Fitting a nanobody to tRNA (guanine-N(7)-)-methyltransferase

How does a binder grip a surface where alanines and glycines, which offer little side chain to hold, lie among charged lysine, arginine and glutamate residues? That is the problem at this site on tRNA (guanine-N(7)-)-methyltransferase, formed by helices and nearby loops.

The target sequence is: MTDTQKSPFDPNPPRRNFYGRRQGKTLRRSQKGYLSEDLGELRPKGISIEENPERRAIDPVSIFGDDRPIWLEVGFGGGEHMVHMAATYPEIGILGCEPFINGVAMLLGKIRAAGVSNVSVYPGDARDVMDVMPDNSISRAFLMYPDPWPKARHHRRRFVTPEHLLPLARVMRPGAEFRVATDIPDYVRQTLEEVPLAGFDLVREGPEPWEDWISTRYEQKALREGRAPHYVTFRRQG

The starting nanobody is: DVQLQESGGGLVQAGGSLRLSCAASGSLSSMNIVGWWRQAPGKEREFVARILSSGSTYLADSVKGRFTISIDSAENTLALQMNRLKPEDTAVYYCFAIDDDVYWGQGTQVTVSS

Computed backbone of the complex, before any changes:
């Protein structure tokens, strides 16, 4: 029996490992309903390797049906911050990425309840999105309480690495803000070290959140446990 | 779990006013988003209004200029002031609140006679 030869045209091989959680607790019936009924209408087309194996750039207008500014949230978790941004800025398109399906289901429930329509939801790795978004197509990006990977041997799994940050810089417009929130001191260290090397300027950092900030589940837990949240703003160079 | 209970519904003539209230078992001021949906018989649910923890409000085009949404922090209630009511406003009105989870009220009937 002869094995099928892999296509020689595969510019974005499936060897990208995602180390985070993909599914947790058993989904409630309502959450399964959101995934089956709501996600299809909110999911951007042409993002996944299956849908777009040649990794052709998509037209950003196709995501929201017009040329509105697009903001990217990487790892939206349960969607508290993403739905807050969408409700606060109805004129902005909020594009979120989250491979943890329980988080996707929680966000879909919030989207349905809040009545926001300016959201697009990718249930997968943010790199799939960044691969196919054109240069300078993202006006703001968020990394809110990312997976901490506390052991030194796992720090390469963090989002604040060249593998993620270089594609992020490419898709972000010059002057666009990249906002990071975390309560893990070593993650703060790596963020301050790595992000500037990837084409960003540090604008500010400290214990005070942005004026349009909303407390997330992870921040609330950190405060109850006595951990100090840290908020960092970068600006894409050029 | 936060429990929500609507009140203030009823029968009103076209052109009239009605004020809906939503009481919560937890603090509404700690919620990210609170608001109202409505559902007319045989129709899909329709968004009405929301108010954010910042105090910013957003109303559906169909009610803009006629309805006002607010929070009374002292009484811990969400209100929907409905003015210049039309027969098309006839529906069951549901309040909602969002923090880490989503909470729904049981609904209150509003009927606007022509």
């Amino acid at each position: 029996m002869t094995d099928t030869q892999k296509s020689p045209f595969d510019p974005n091989p499936p060897r990208r490992n995602f180390y985070g959680r993909r599914q947790g607790k058993t989904l409630r019936r309502s959450q399964k309903g959101y995934l089956s009924e709501d996600l299809g209408e909110l999911r951007p087309k042409g993002i996944s390797i299956e849908e777009n194996p040649e990794r052709r750039a998509i037209d950003p207008v196709s995501i929201f049906g017009d040329d509105r500014p697009i903001w990217l949230e990487v790892g939206f978790g349960g969607g508290e911050h993403m739905v807050h941004m969408a409700a606060t800025y109805p004129e902005i398109g909020i594009l979120g990425c989250e491979p943890f399906i329980n988080g996707v289901a929680m966000l879909l429930g919030k989207i349905r309840a809040a009545g926001v329509s300016n959201v697009s939801v990718y249930p997968g790795d943010a790199r799939d999105v960044m691969d196919v978004m054109p240069d300078n197509s993202i006006s703001r990006a968020f990394l809110m309480y990312p997976d901490p990977w506390p052991k030194a041997r796992h720090h390469r799994r963090r989002f604040v690495t060249p593998e993620h940050l270089l594609p992020l810089a490419r898709v972000m417009r010059p002057g666009a803000e990249f906002r990071v929130a975390t309560d893990i001191p070593d993650y703060v260290r790596q963020t301050l070290e790595e992000v500037p090397l990837a084409g960003f300027d540090l604008v500010r950092e400290g214990p005070e959140p942005w004026e349009d900030w909303i407390s997330t589940r992870y921040e609330q837990k950190a405060l109850r446990e006595g951990r100090a949240p840290h908020y960092v703003t970068f600006r894409r160079q050029g | 779990d936060v429990q929500l209970q609507e009140s203030g519904g009823g029968l009103v003539q076209a052109g009239g006013s009605l004020r809906l209230s939503c009481a919560a078992s937890g603090s509404l001021s700690s919620m990210n988003i609170v608001g109202w949906w409505r559902q007319a018989p045989g129709k899909e649910r329709e968004f009405v209004a929301r108010i954010l923890s910042s105090g910013s409000t957003y109303l559906a085009d169909s009610v803009k200029g006629r309805f006002t949404i607010s929070i009374d922090s002292a009484e811990n209630t969400l209100a929907l002031q409905m003015n210049r009511l039309k027969p098309e406003d006839t529906a069951v009105y549901y309040c909602f609140a969002i923090d880490d989870d989503v909470y729904w009220g049981q609904g209150t009937q509003v009927t606007v006679s022509s």

Residues are numbered sequentially along each chain, not by an antibody scheme. All structures and binding changes here are computed predictions, unconfirmed by measurement.

Step 1 makes D99→N in the nanobody's CDR3, where the aspartate only grazes target E80 and K110. The variant ranks far higher and becomes the current lead. The asparagine is just as peripheral, but framework W37 gains contact with target G115, and framework R45 hydrogen-bonds to the backbone of target R112 despite their like charges. Binder I33 loses target V83. Removing a negative charge near E80 may help in this acidic CDR3, though the local contacts do not explain so large a gain.

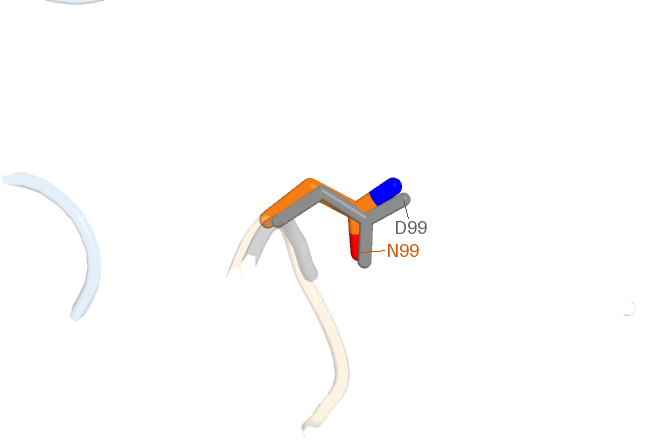
D99→N, with the old side chain gray and the new one orange; target residues, blue in close-ups, are too distant to appear here. Only one of the repeated predictions is pictured each time, with dashes for its possible hydrogen bonds; only those that persist from model to model count as bonds in the text.

Step 2 tries I98→F in CDR3, where the isoleucine rests against target K110, A113 and A114. The variant is predicted to bind far worse, and no reliable pose emerges. A rigid ring probably cannot fit where the branched side chain meets the helix.

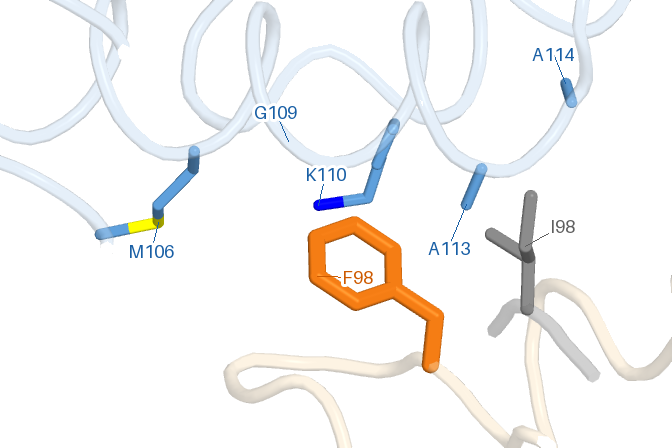
I98→F beside target M106, G109, K110, A113 and A114.

Step 3 combines L52→K/F96→M/D100→T. In CDR2, L52 covers target A87 and T88. In CDR3, F96 lies on target A113 and A114, while D100 contacts target E80 and R217 and hydrogen-bonds through its backbone to K110. The combination is far inferior by the score and cannot be placed with confidence. Disrupted hydrophobic packing is plausible, but no single mutation can be blamed.

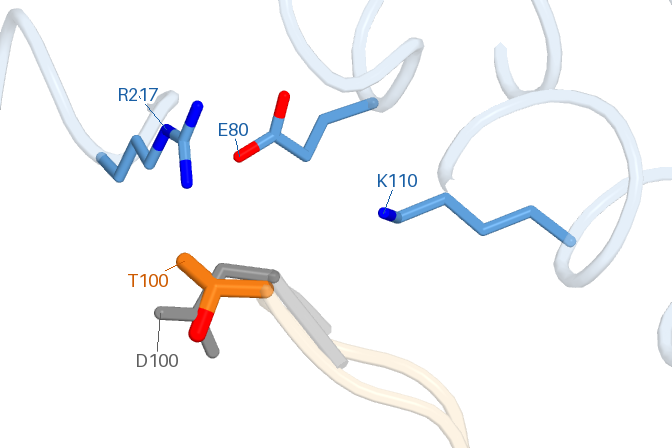
D100→T with target E80, K110 and R217.

Step 4 changes consecutive CDR3 residues, I98→Y/N99→H/D100→W. The isoleucine sits on the target helix around A113, the asparagine skims E80 and K110, and the aspartate meets E80, K110 and R217. This design is expected to be a much weaker binder. Its pose is uncertain, and three larger rings may simply overcrowd the loop.

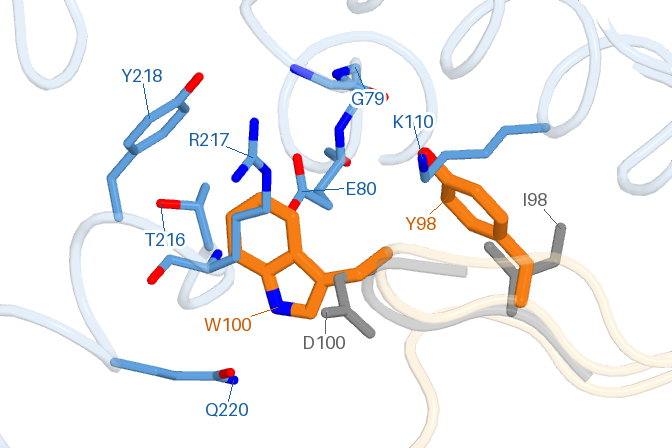
D100→W and I98→Y, overlaid on the earlier pose, near target E80, K110, R217 and Y218.

Step 5 makes L52→Y alone, replacing the leucine over target A87 and T88. It ranks far lower, with no dependable structure to inspect. As with the earlier lysine, a longer, more polar side chain may suit this patch poorly.

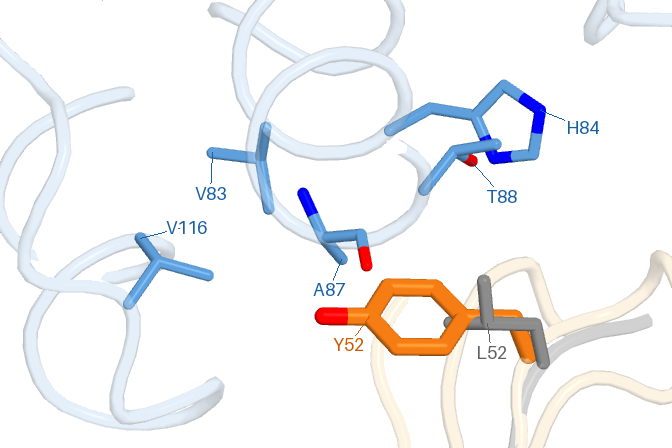
L52→Y, overlaid on the earlier pose, with target V83, H84, A87, T88 and V116.

Step 6 introduces N32→I in CDR1, where the asparagine touches target I214. The variant is predicted to bind better, so the current lead now carries D99→N/N32→I. The isoleucine keeps I214 and adds target E80 and H84. Binder I33 regains target V83, although W37 loses G115 and R45 loses its hydrogen bond and packing with R112. Broader nonpolar packing by CDR1 probably outweighs those losses.

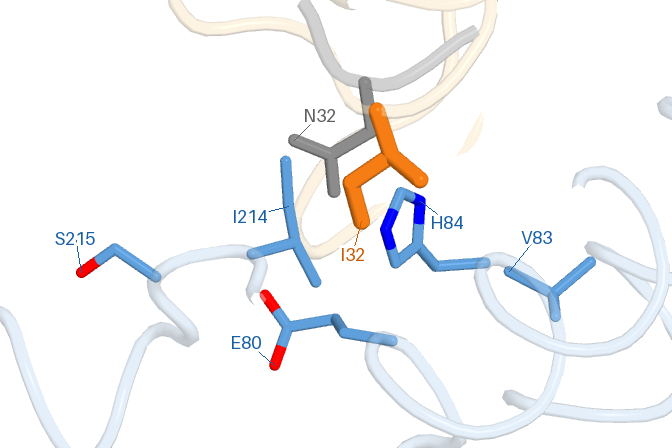
N32→I among target E80, V83, H84, I214 and S215.

Step 7 tests R50→H/F96→Y/D100→E. R50 in CDR2 hydrogen-bonds to the backbone of target A114 and G115, F96 covers A113 and A114, and D100 meets K110 and R217. The result is far inferior by the score. The glutamate preserves the aspartate's contacts, and the tyrosine packs against A113 and bonds to its backbone, but the histidine hardly reaches A114. Binder I33 loses target V83, and binder F47 loses target A114 and G115. Losing arginine's long reach to the backbone may contribute, though that change is not isolated.

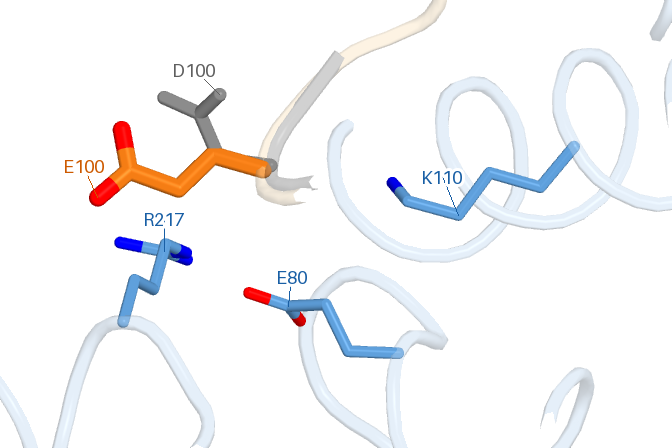
D100→E beside target E80, K110 and R217.

Step 8 applies I32→V/I33→V/L52→R. Binder I32 contacts target E80, H84 and I214, I33 contacts V83 and A87, and L52 contacts A87 and T88. Predicted binding is much worse. V32 trades I214 for V83, V33 shifts to A114, and R52 keeps the leucine's partners while adding hydrogen bonds to H84 and T88. Those bonds may not repay the cost of partly burying a charge and shrinking two hydrophobic side chains.

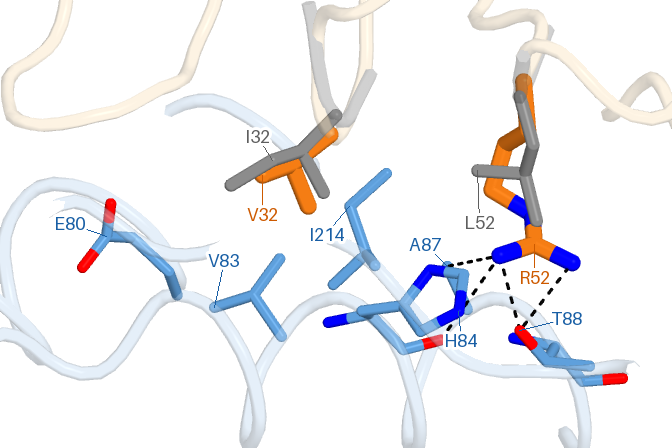
I32→V and L52→R with target E80, V83, H84, A87, T88 and I214.

Step 9 spans all three CDRs with S30→D/S53→R/D101→N. S30 has no stable target partner, S53 brushes target I214, and D101 forms a salt bridge with target R28. The variant ranks higher, and all three mutations join the current lead. R53 now lies against I214, while D30 and N101 make no lasting contact. Binder W37 recovers target G115, and R45 recovers its bond to the R112 backbone. Packing by the hydrocarbon stem of R53 could explain the gain despite the lost salt bridge, but the credit belongs to the set.

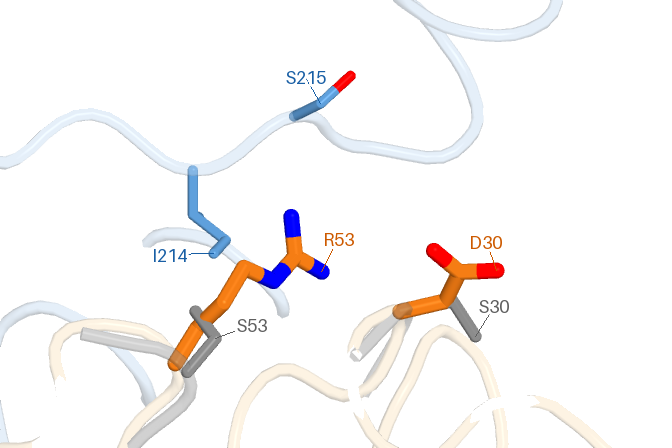
S53→R and S30→D, with the old binder overlaid on the new pose, showing target I214 and S215.

Step 10 makes F96→W/D100→S/Y103→M in CDR3. F96 sits on target A113 and A114, D100 engages K110 and R217, and Y103 lightly touches Q5. A much weaker binder is expected, and the complex has no trustworthy pose. Tryptophan may be too bulky over the alanines, though the other mutations could also matter.

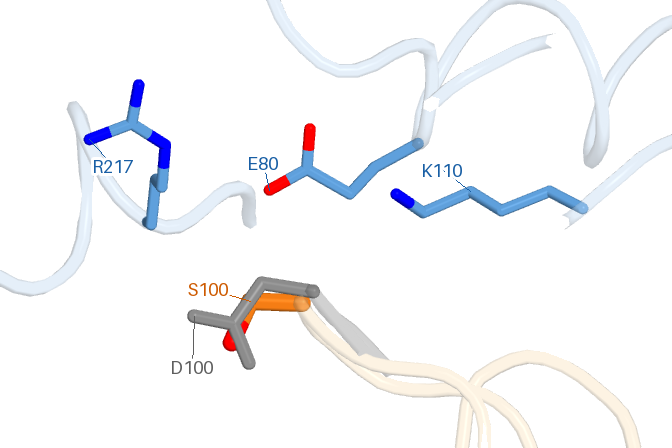
D100→S near target E80, K110 and R217.

Step 11 isolates F96→Y, adding a hydroxyl to the ring that covers target A113 and A114. The design ranks far lower. Tyrosine touches the same alanines, so the contacts do not explain the drop. One possibility is the cost of stripping water from a hydroxyl, which could also have contributed in step 7.

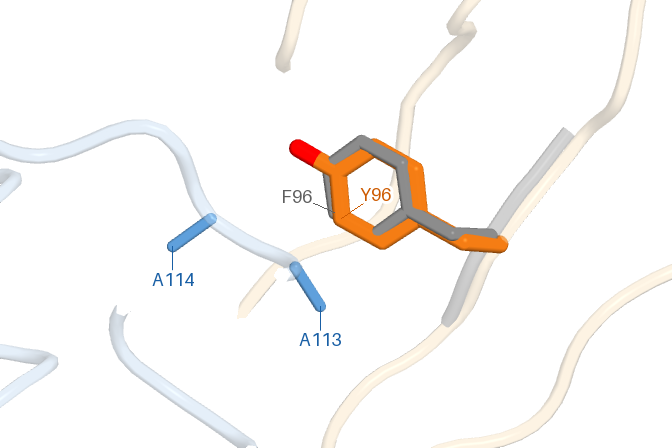
F96→Y against target A113 and A114.

Step 12 tries V102→L in CDR3, where the valine contacts target K110 and A113. The variant is far inferior by the score. Leucine keeps A113 but exchanges K110 for G109. Meanwhile binder I98 loses A113, W37 loses G115, and R45 loses its hydrogen bond to R112. One extra carbon and a different branch point seem enough to unsettle the surrounding fit.

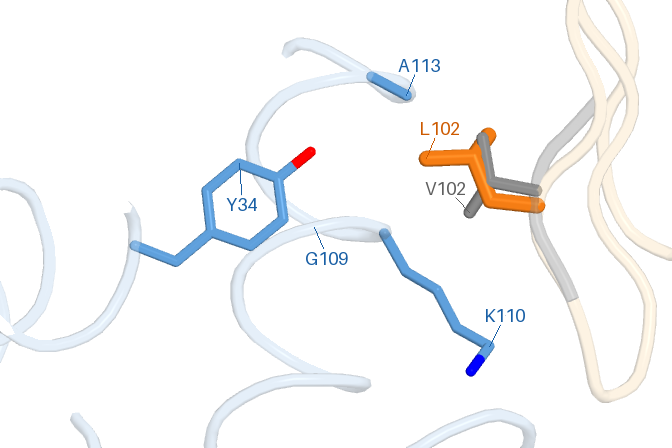
V102→L with target Y34, G109, K110 and A113.

Step 13 makes V102→W, replacing the same valine on target K110 and A113. It is predicted to bind far worse and yields no convincing pose. Together with the leucine result, this suggests there is little spare room here.

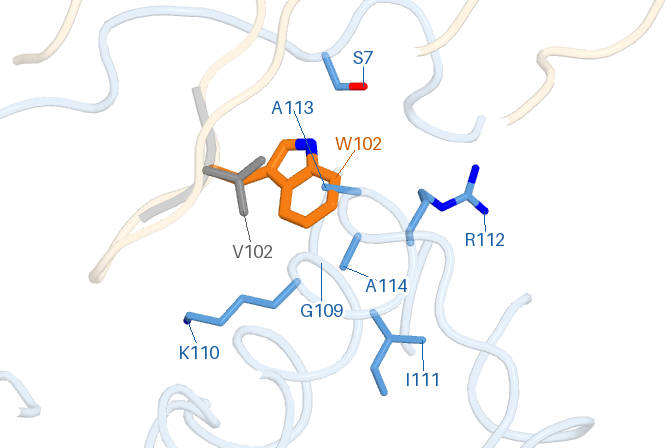
V102→W, overlaid on the earlier pose, beside target S7 and G109 through A114.

Step 14 restores the original aspartate with N99→D, where the asparagine only skims target E80 and K110. It ranks about the same, and the current lead keeps N99. The aspartate makes the same faint contacts, so the large effect in step 1 appears to depend on context. Perhaps D101→N has already eased the loop's negative charge, but the contacts do not settle this.

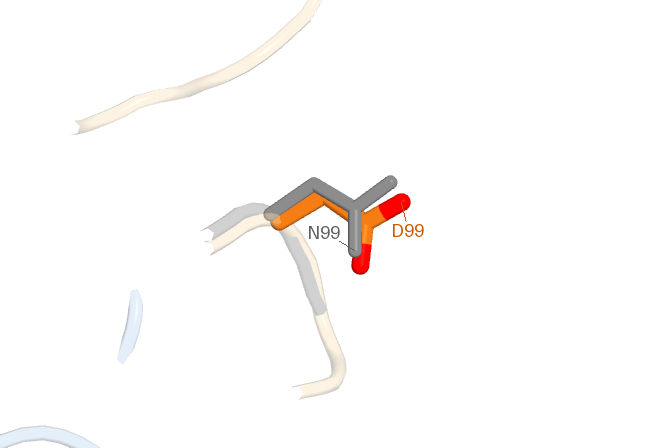
N99→D, with no target residue near enough to be drawn.

The best design is therefore the one from step 9, carrying S30→D/N32→I/S53→R/D99→N/D101→N. It ranks far higher than the start, and its interface is predicted with confidence.

Its sequence is: DVQLQESGGGLVQAGGSLRLSCAASGSLSDMIIVGWWRQAPGKEREFVARILRSGSTYLADSVKGRFTISIDSAENTLALQMNRLKPEDTAVYYCFAINDNVYWGQGTQVTVSS

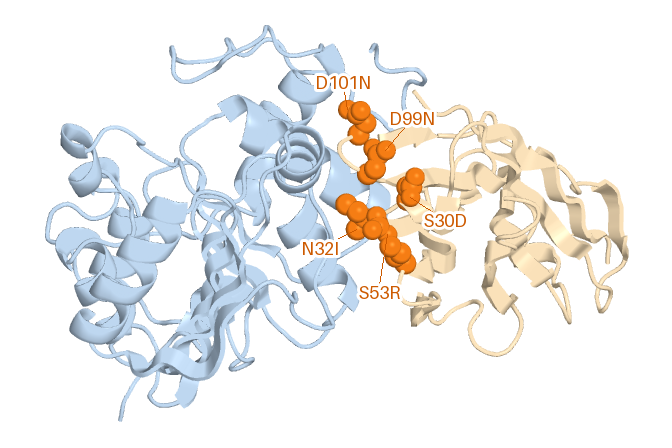
The final complex, with the target pale blue, the binder pale orange and side chains that differ from the start as orange spheres.

The predictions favor a closely fitted, mostly nonpolar cover over target A113 and A114, supplied by binder F96, I98 and V102 with framework W37, F47 and W104. Hydrogen bonds surround it, from binder W37, R45 and R50 to the target backbone at R112 through G115, and from the backbone of binder D100 to target K110. Framework Y94 and W104 also pack against target P8 and F9.

Beside this core, the favored binder has isoleucines at 32 and 33 and leucine at 52, facing the target's E80 to T88 helix, with I32 and R53 reaching target I214. Binder position 99 accepts asparagine or aspartate in the final background. The predictions argue against aromatic rings at 52 or 98, a hydroxyl on F96, and larger side chains at 102. They favor preserving the core's shape and adding packing at its edge.